# Side-chain replacements in a minibinder against an Hpt domain-containing protein

The target was an Hpt domain-containing protein from Bacteroidota.

Target sequence: MEINYKLYRIREMAEGDEDFVKELVSAFLQEIPEDMFHLKEAVLEFNNTQIKYYAHKMKPTIDLFETGLLEDIIELEKMGNSTGNNSEIQTIFLKVITQLELVIAEMKLDFNIA

Starting binder sequence: SRLAREYEELIEFIEENLSEDYTIVRQFKSKLKRLLKELKSTDDEEEIKEYAKALRKLRRFIDFMYRMSSEDEEEQ

Here is the predicted structure of the unmutated complex.
């Protein structure tokens, strides 16, 4: 139902090729859970370099699917450059992860993926 | 042909400018290589038009991935 993500950009770019859209959704579901795992590890270890790295890496894919998280992921990336922000990092991280879990669950339902 | 050269150039662009840690990038490079092989084995004008359309779509997505992956933090 495209509540937590949108396919407007993807469908415009794919010019009506729904098989191409399904390929992109499949790629999201292969890539993003692994990125989330590494980001979680980085946050739990207070590893700001890895927080910056995975936040930066995730930007293209999460924005392509119009998840509404681009500003939050950019903020995490910026916090990876600073010190003394652990509580704020955890707050934004929880928001991002919670929303991405909703996106993943919705994509699986929308595309009949186990 | 010119279209085949455009496919080769996009594949080279991907190899030089994008990380294969992106699943989308790996899959699109593989798709480009397969389509290029099929393109080289056809003289059918209607099939060639379809390969041109496919290249245009794939280039749009690759350009998006490149732009987003190369953007710096907004400040600082």
């Amino acid at each position: 139902m495209e509540i937590n993500y949108k396919l407007y950009r993807i469908r415009e770019m794919a010019e009506g090729d729904e098989d191409f859209v399904k390929e992109l959704v499949s790629a999201f579901l292969q890539e993003i859970p692994e990125d989330m795992f590494h980001l979680k590890e980085a946050v739990l270890e207070f590893n700001n370099t890895q927080i910056k790295y995975y936040a930066h890496k995730m930007k293209p894919t999460i924005d392509l699917f119009e998840t509404g998280l681009l500003e939050d992921i950019i903020e995490l990336e910026k916090m990876g450059n600073s010190t003394g922000n652990n509580s704020e990092i955890q707050t934004i991280f929880l928001k991002v992860i919670t929303q991405l879990e909703l996106v993943i669950a919705e994509m699986k339902l929308d595309f009949n993926i186990a | 042909s010119r279209l085949a050269r455009e496919y080769e150039e996009l594949i080279e662009f991907i190899e030089e400018n994008l990380s294969e840690d992106y699943t989308i990038v790996r899959q699109f490079k593989s798709k480009l290589k397969r389509l290029l092989k099929e393109l080289k084995s056809t003289d059918d004008e209607e099939e060639i038009k379809e390969y041109a359309k496919a290249l245009r779509k794939l280039r749009r997505f690759i350009d998006f991935m490149y732009r987003m992956s190369s953007e710096d933090e907004e400040e600082q």

All structures and binding effects were predicted, not measured, and may be mistaken.

## p.Thr23Ile/p.Met65Ile/p.Glu73Leu/p.Glu74Ile

This variant scored far below the parent sequence, the best design so far. In helix 2, Ile23 kept threonine's contacts with target Ala27, Gln30 and Glu31; in helix 3, Ile65 still touched target Pro60. The loop replacements removed a likely repulsion from target Glu77. These contacts did not explain the drop.

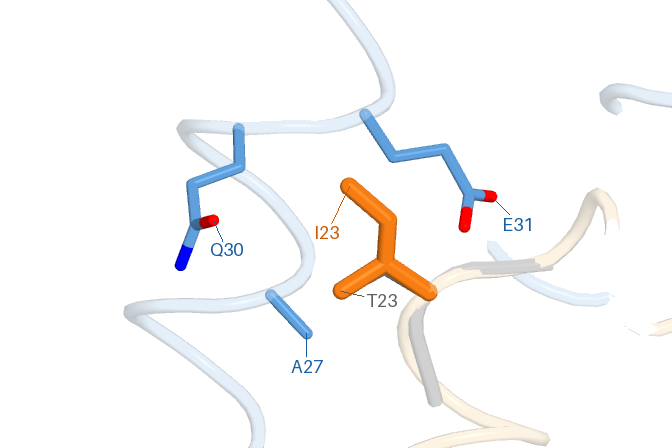
Binder p.Thr23Ile beside target Ala27, Gln30 and Glu31, with the old side chain gray, the new one orange and target residues blue. Throughout, dashed lines are the polar contacts of just the one model drawn; the text goes by what most predictions agree on, which may be fewer bonds.

## p.Arg60Lys

The predicted effect was neutral, and the parent stayed. Like arginine, lysine at this helix 3 position lay against target Met13 and formed a salt bridge with target Glu15, suggesting that either positive side chain sufficed.

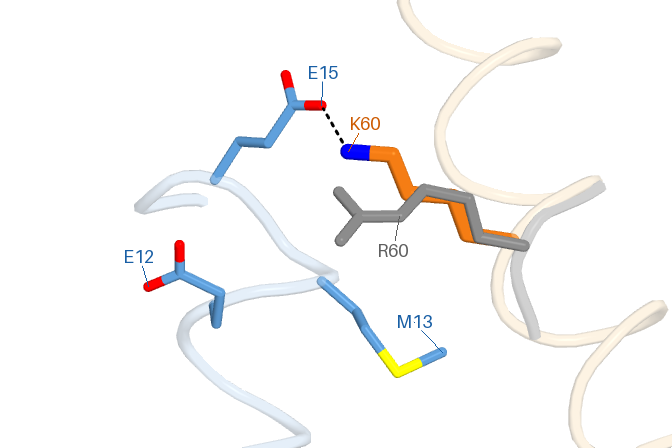
Binder p.Arg60Lys near target Glu12, Met13 and Glu15.

## p.Lys31Phe/p.Arg60Asp/p.Phe61Val/p.Glu74Asp

The predicted effect was strongly negative, and the binder could not be placed reliably. In the parent, Lys31 and Arg60 had paired with target Glu23 and Glu15, while Phe61 filled a hydrophobic patch including target Met13, Phe20, Leu24 and Leu64. Losing positive charge and nonpolar bulk together was a plausible cause.

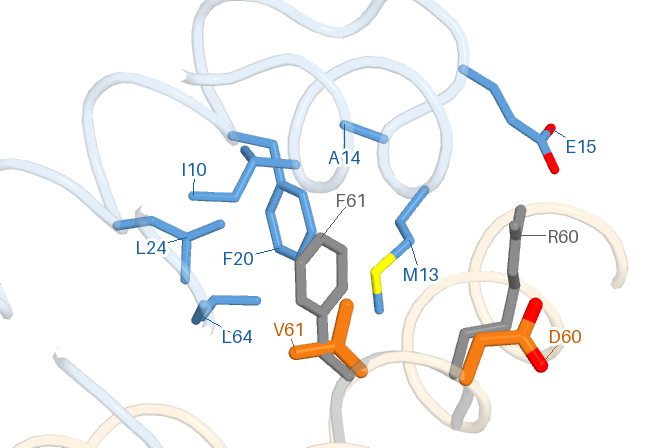
Binder p.Phe61Val and p.Arg60Asp, overlaid on the parent's pose, near target Met13, Glu15, Phe20 and Leu24.

## p.Leu55Tyr

This variant scored level with the parent and was not kept. Neither side chain at this helix 3 position touched the target consistently, which probably explained the indifference.

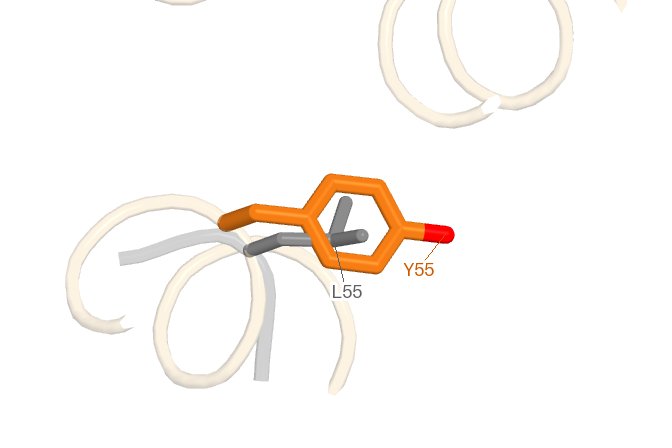
Binder p.Leu55Tyr, with no target residue near enough to draw.

## p.Ser69Leu

Leucine scored above serine, and this variant became the parent sequence. At the end of helix 3, it kept the backbone hydrogen bond to target His56 and added packing against the rings of His56 and Pro60. The binder shifted, bringing its Ile24 onto target Pro60 and Thr61, while its Lys31 lost target Glu23. Greater nonpolar burial probably outweighed the losses.

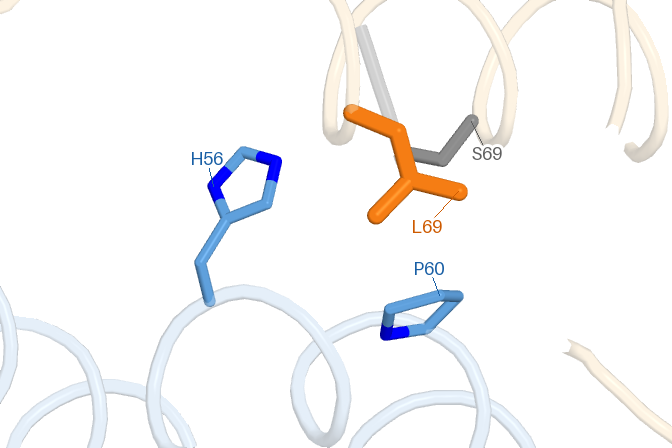
Binder p.Ser69Leu against target His56 and Pro60.

## p.Lys57Val

The predicted effect was negative. In helix 3, Lys57 had touched target Glu12 and formed a salt bridge with Glu15. Valine instead met target Ala14, Glu15 and Phe20, and the binder moved, drawing its Ile24 off target Leu24 and Pro60. Both the lost charge pair and the shift may have contributed.

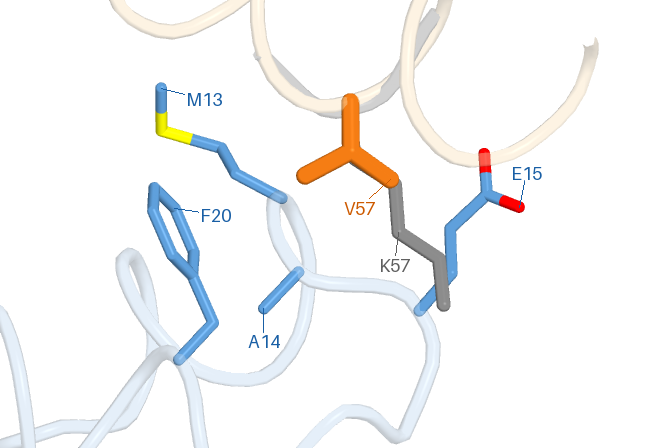
Binder p.Lys57Val near target Met13, Ala14, Glu15 and Phe20, with the parent overlaid on the new pose.

## p.Ile24Phe

Phenylalanine scored below the parent's isoleucine. In helix 2, Ile24 had nestled among target Leu24, Pro60, Thr61 and Leu64. The ring reached target Ala27 and Phe28 but left Pro60 and Leu64, and the pose changed, suggesting that it was too bulky.

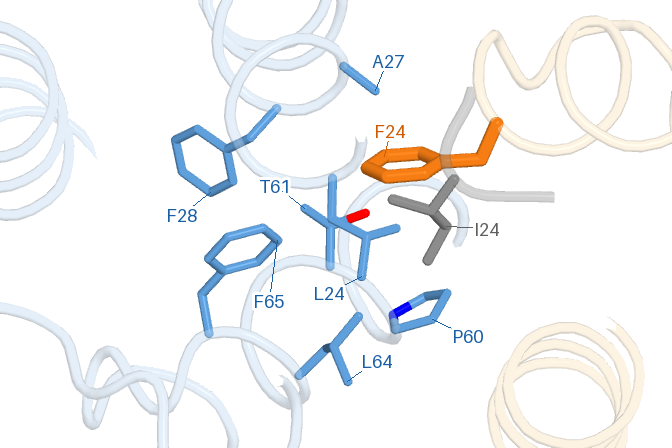
Binder p.Ile24Phe among target Leu24, Ala27, Phe28, Pro60, Thr61 and Leu64.

## p.Phe64His

The predicted effect was positive, and histidine was carried forward. In helix 3, Phe64 had merely rested against target Asp63, whereas His64 formed a hydrogen bond with it. A polar ring probably suited that carboxylate better.

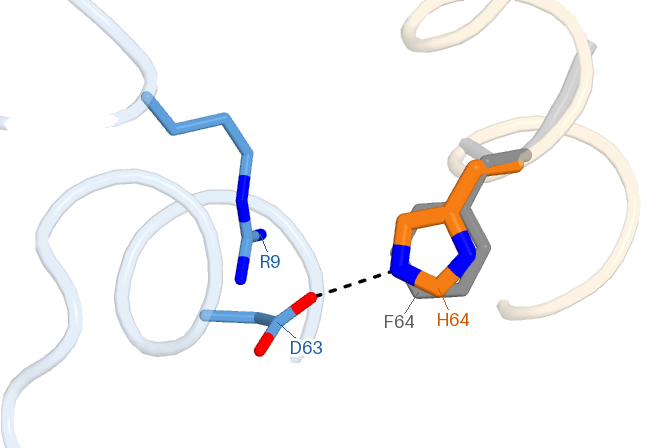
Binder p.Phe64His beside target Arg9 and Asp63.

## p.Tyr22Asn/p.Ile24Leu/p.Leu69Ala/p.Glu71Asp

Together these replacements scored far below the parent. Binder Asn22 lost tyrosine's contact with target Lys57, Leu24 no longer reached target Pro60 or Thr61, and Ala69 kept only its backbone bond to target His56. Asp71 paired with target Lys59 but approached the like-charged Glu77. Thinner packing around target Pro60 was a likely cause, though no replacement could be singled out.

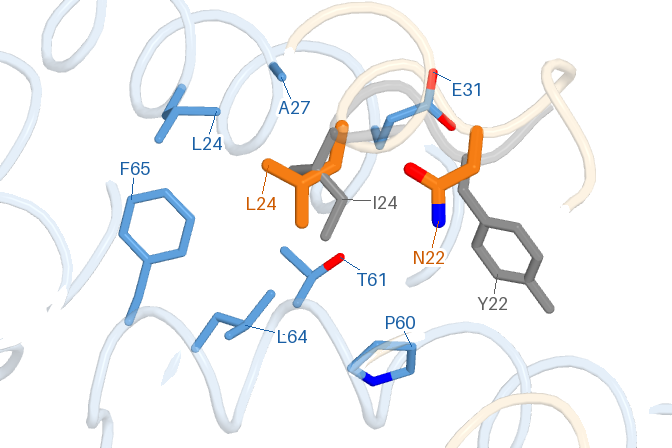
Binder p.Ile24Leu and p.Tyr22Asn near target Leu24, Glu31, Pro60, Thr61 and Leu64.

## p.Ile24Phe

In the parent carrying His64, this replacement had a strongly negative predicted effect. The ring spread to target Ala27, Phe28 and Phe65 but again left Pro60, and the binder's own Phe28 lost target Leu24 and Leu64. A larger residue apparently gained contacts at its neighbor's expense.

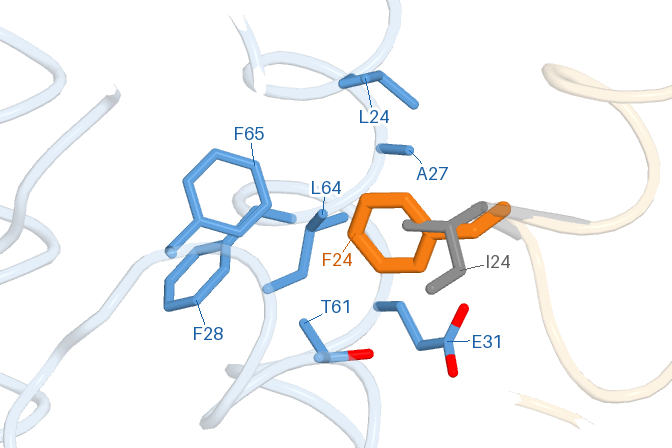
Binder p.Ile24Phe among target Leu24, Ala27, Phe28, Thr61, Leu64 and Phe65.

## p.Tyr22Ser/p.Lys57Val/p.Phe61Leu/p.Asp72Gly

This combination scored on a par with the parent and was not adopted. In a shifted pose, binder Ser22 hydrogen-bonded to target Glu31, Val57 traded the salt bridge for packing on target Ala14 and Phe20, and Leu61 settled on target Phe20 and Leu24. Gly72 removed a negative charge near target Glu77. These changes may have offset the cost that valine had carried alone.

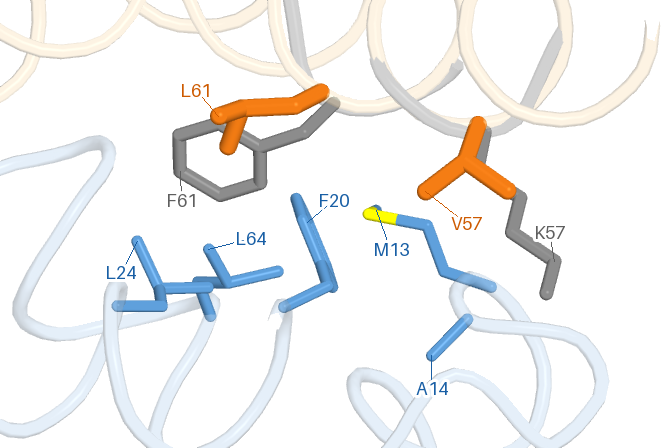
Binder p.Phe61Leu and p.Lys57Val near target Met13, Phe20 and Leu24, with the parent overlaid on the new pose.

## p.Ala54Gly

The predicted effect was neutral, so alanine remained. It had made no lasting target contact from helix 3, and glycine only grazed target Glu15.

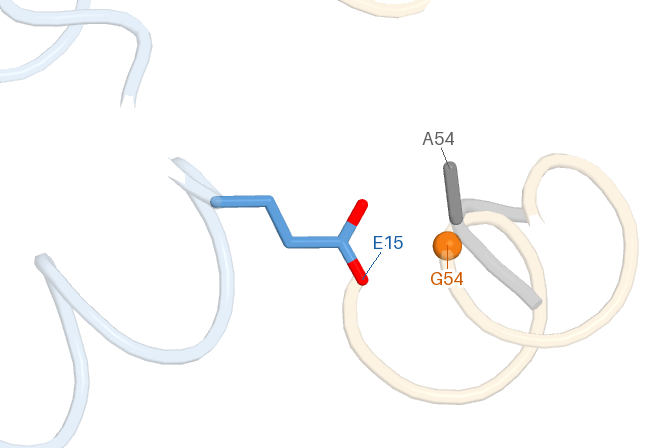
Binder p.Ala54Gly near target Glu15.

## p.Thr23Val

Valine scored about even with threonine, and the parent was retained. It gave up the side-chain hydrogen bond to target Glu31 but kept the backbone one, and lay against target Ala27 and Gln30. The hydroxyl therefore seemed dispensable.

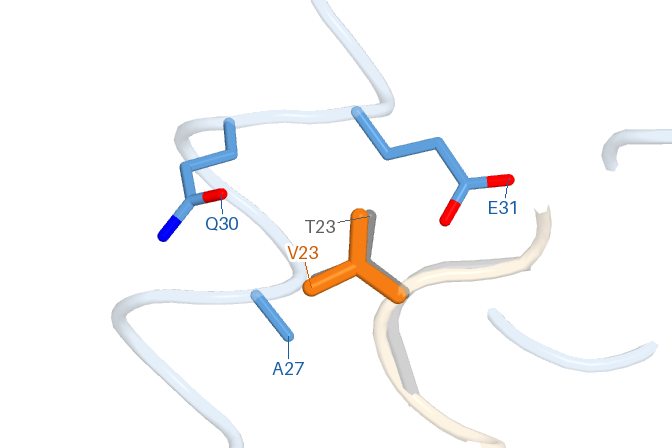
Binder p.Thr23Val beside target Ala27, Gln30 and Glu31.

## p.Glu71Gly

The predicted effect was negligible, and the parent stood. This loop glutamate had only brushed target Lys59, so glycine, which made no persistent contact, probably had little to lose.

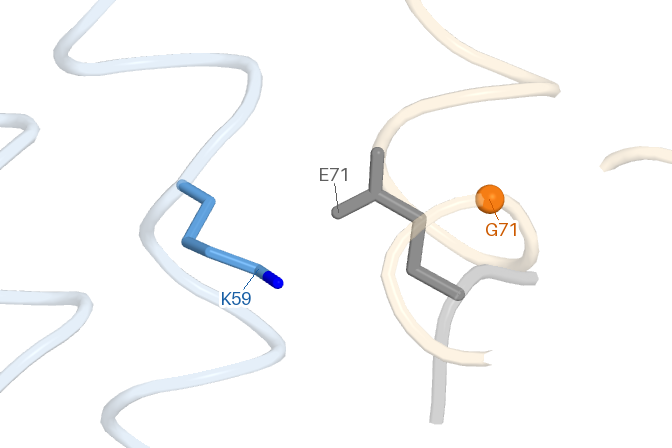
Binder p.Glu71Gly near target Lys59.

## p.Tyr22Ile/p.Thr23Val/p.Arg60Lys/p.Glu71Gln

This variant scored above the parent and replaced it. In the loop before helix 2, Ile22 exchanged tyrosine's contact with target Lys57 for packing on target Pro60. Binder Val23 touched target Ala27, Gln30 and Glu31, while Lys60 and Gln71 stayed clear of the target. Because the replacements at 23 and 60 had each been neutral alone, Ile22 was a plausible source of the gain, but it was never tested separately.

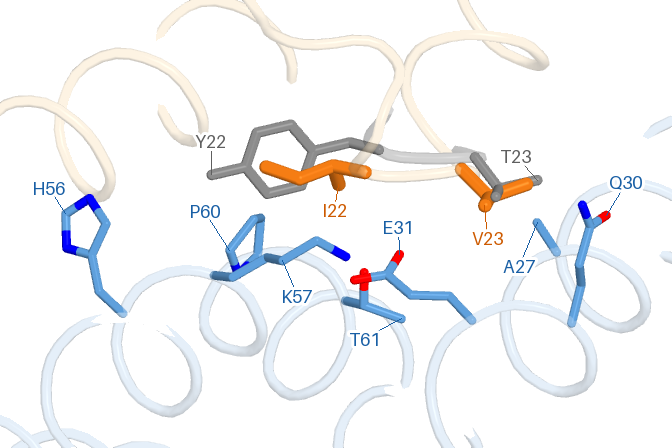
Binder p.Thr23Val and p.Tyr22Ile near target Ala27, Gln30, Glu31, Lys57 and Pro60.

## p.Gln27Leu

Leucine scored level with glutamine and was not kept. Both lay against target Glu23 and Leu24 from helix 2. Any benefit from added hydrophobicity may have been canceled as binder Phe28 lost target Leu24 and binder Asp21 lost its backbone bond to target Lys57.

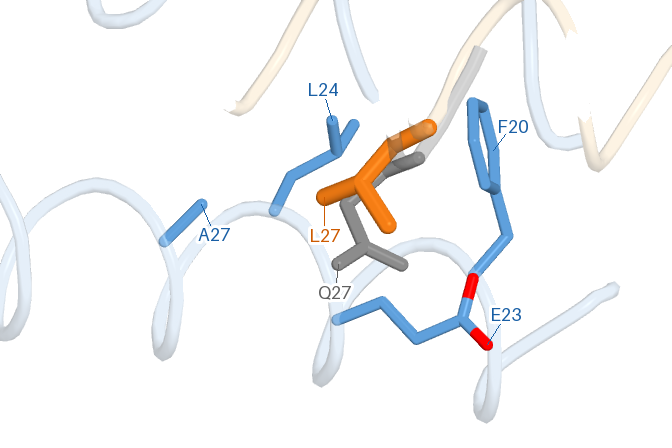
Binder p.Gln27Leu near target Phe20, Glu23, Leu24 and Ala27.

## The final design and the target's preferences

The best design carried p.Tyr22Ile/p.Thr23Val/p.Arg60Lys/p.Phe64His/p.Ser69Leu/p.Glu71Gln. It scored far above the starting binder, with a confidently predicted interface.

Final binder sequence: SRLAREYEELIEFIEENLSEDIVIVRQFKSKLKRLLKELKSTDDEEEIKEYAKALRKLRKFIDHMYRMLSQDEEEQ

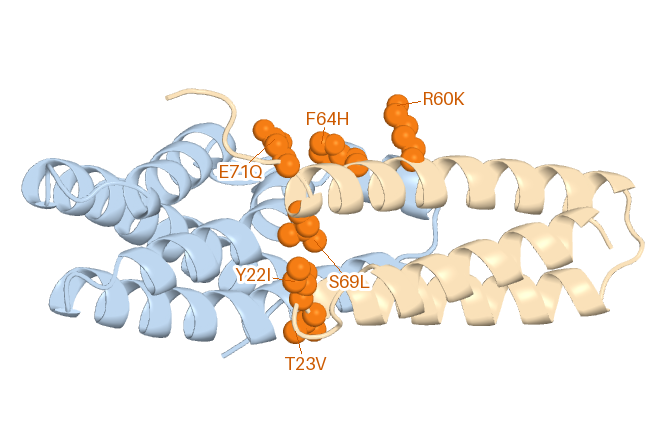
The final complex, with the target pale blue, the binder pale orange and side chains that differ from the start as orange spheres.

The predictions favored nonpolar cover over target Pro60, supplied by binder Ile22, Ile24, Met65, Met68 and Leu69, with leucine preferred to serine at 69. The hydrophobic surface around target Met13, Phe20, Leu24 and Leu64 was covered by binder Ile24, Phe28, Leu58 and Phe61.

At the acidic margins, they favored histidine at binder position 64, facing target Asp63, and lysine at 57, facing target Glu12 and Glu15. Binder Lys31 and Arg34 added salt bridges to target Asp17 and Glu23. Binder positions 54, 55 and 71 appeared tolerant.

The predictions argued against phenylalanine at binder position 24 and valine at 57 without compensating changes. Less specifically, they disfavored combinations that thinned the packing around target Pro60, or that shrank binder Phe61 while stripping nearby positive charges.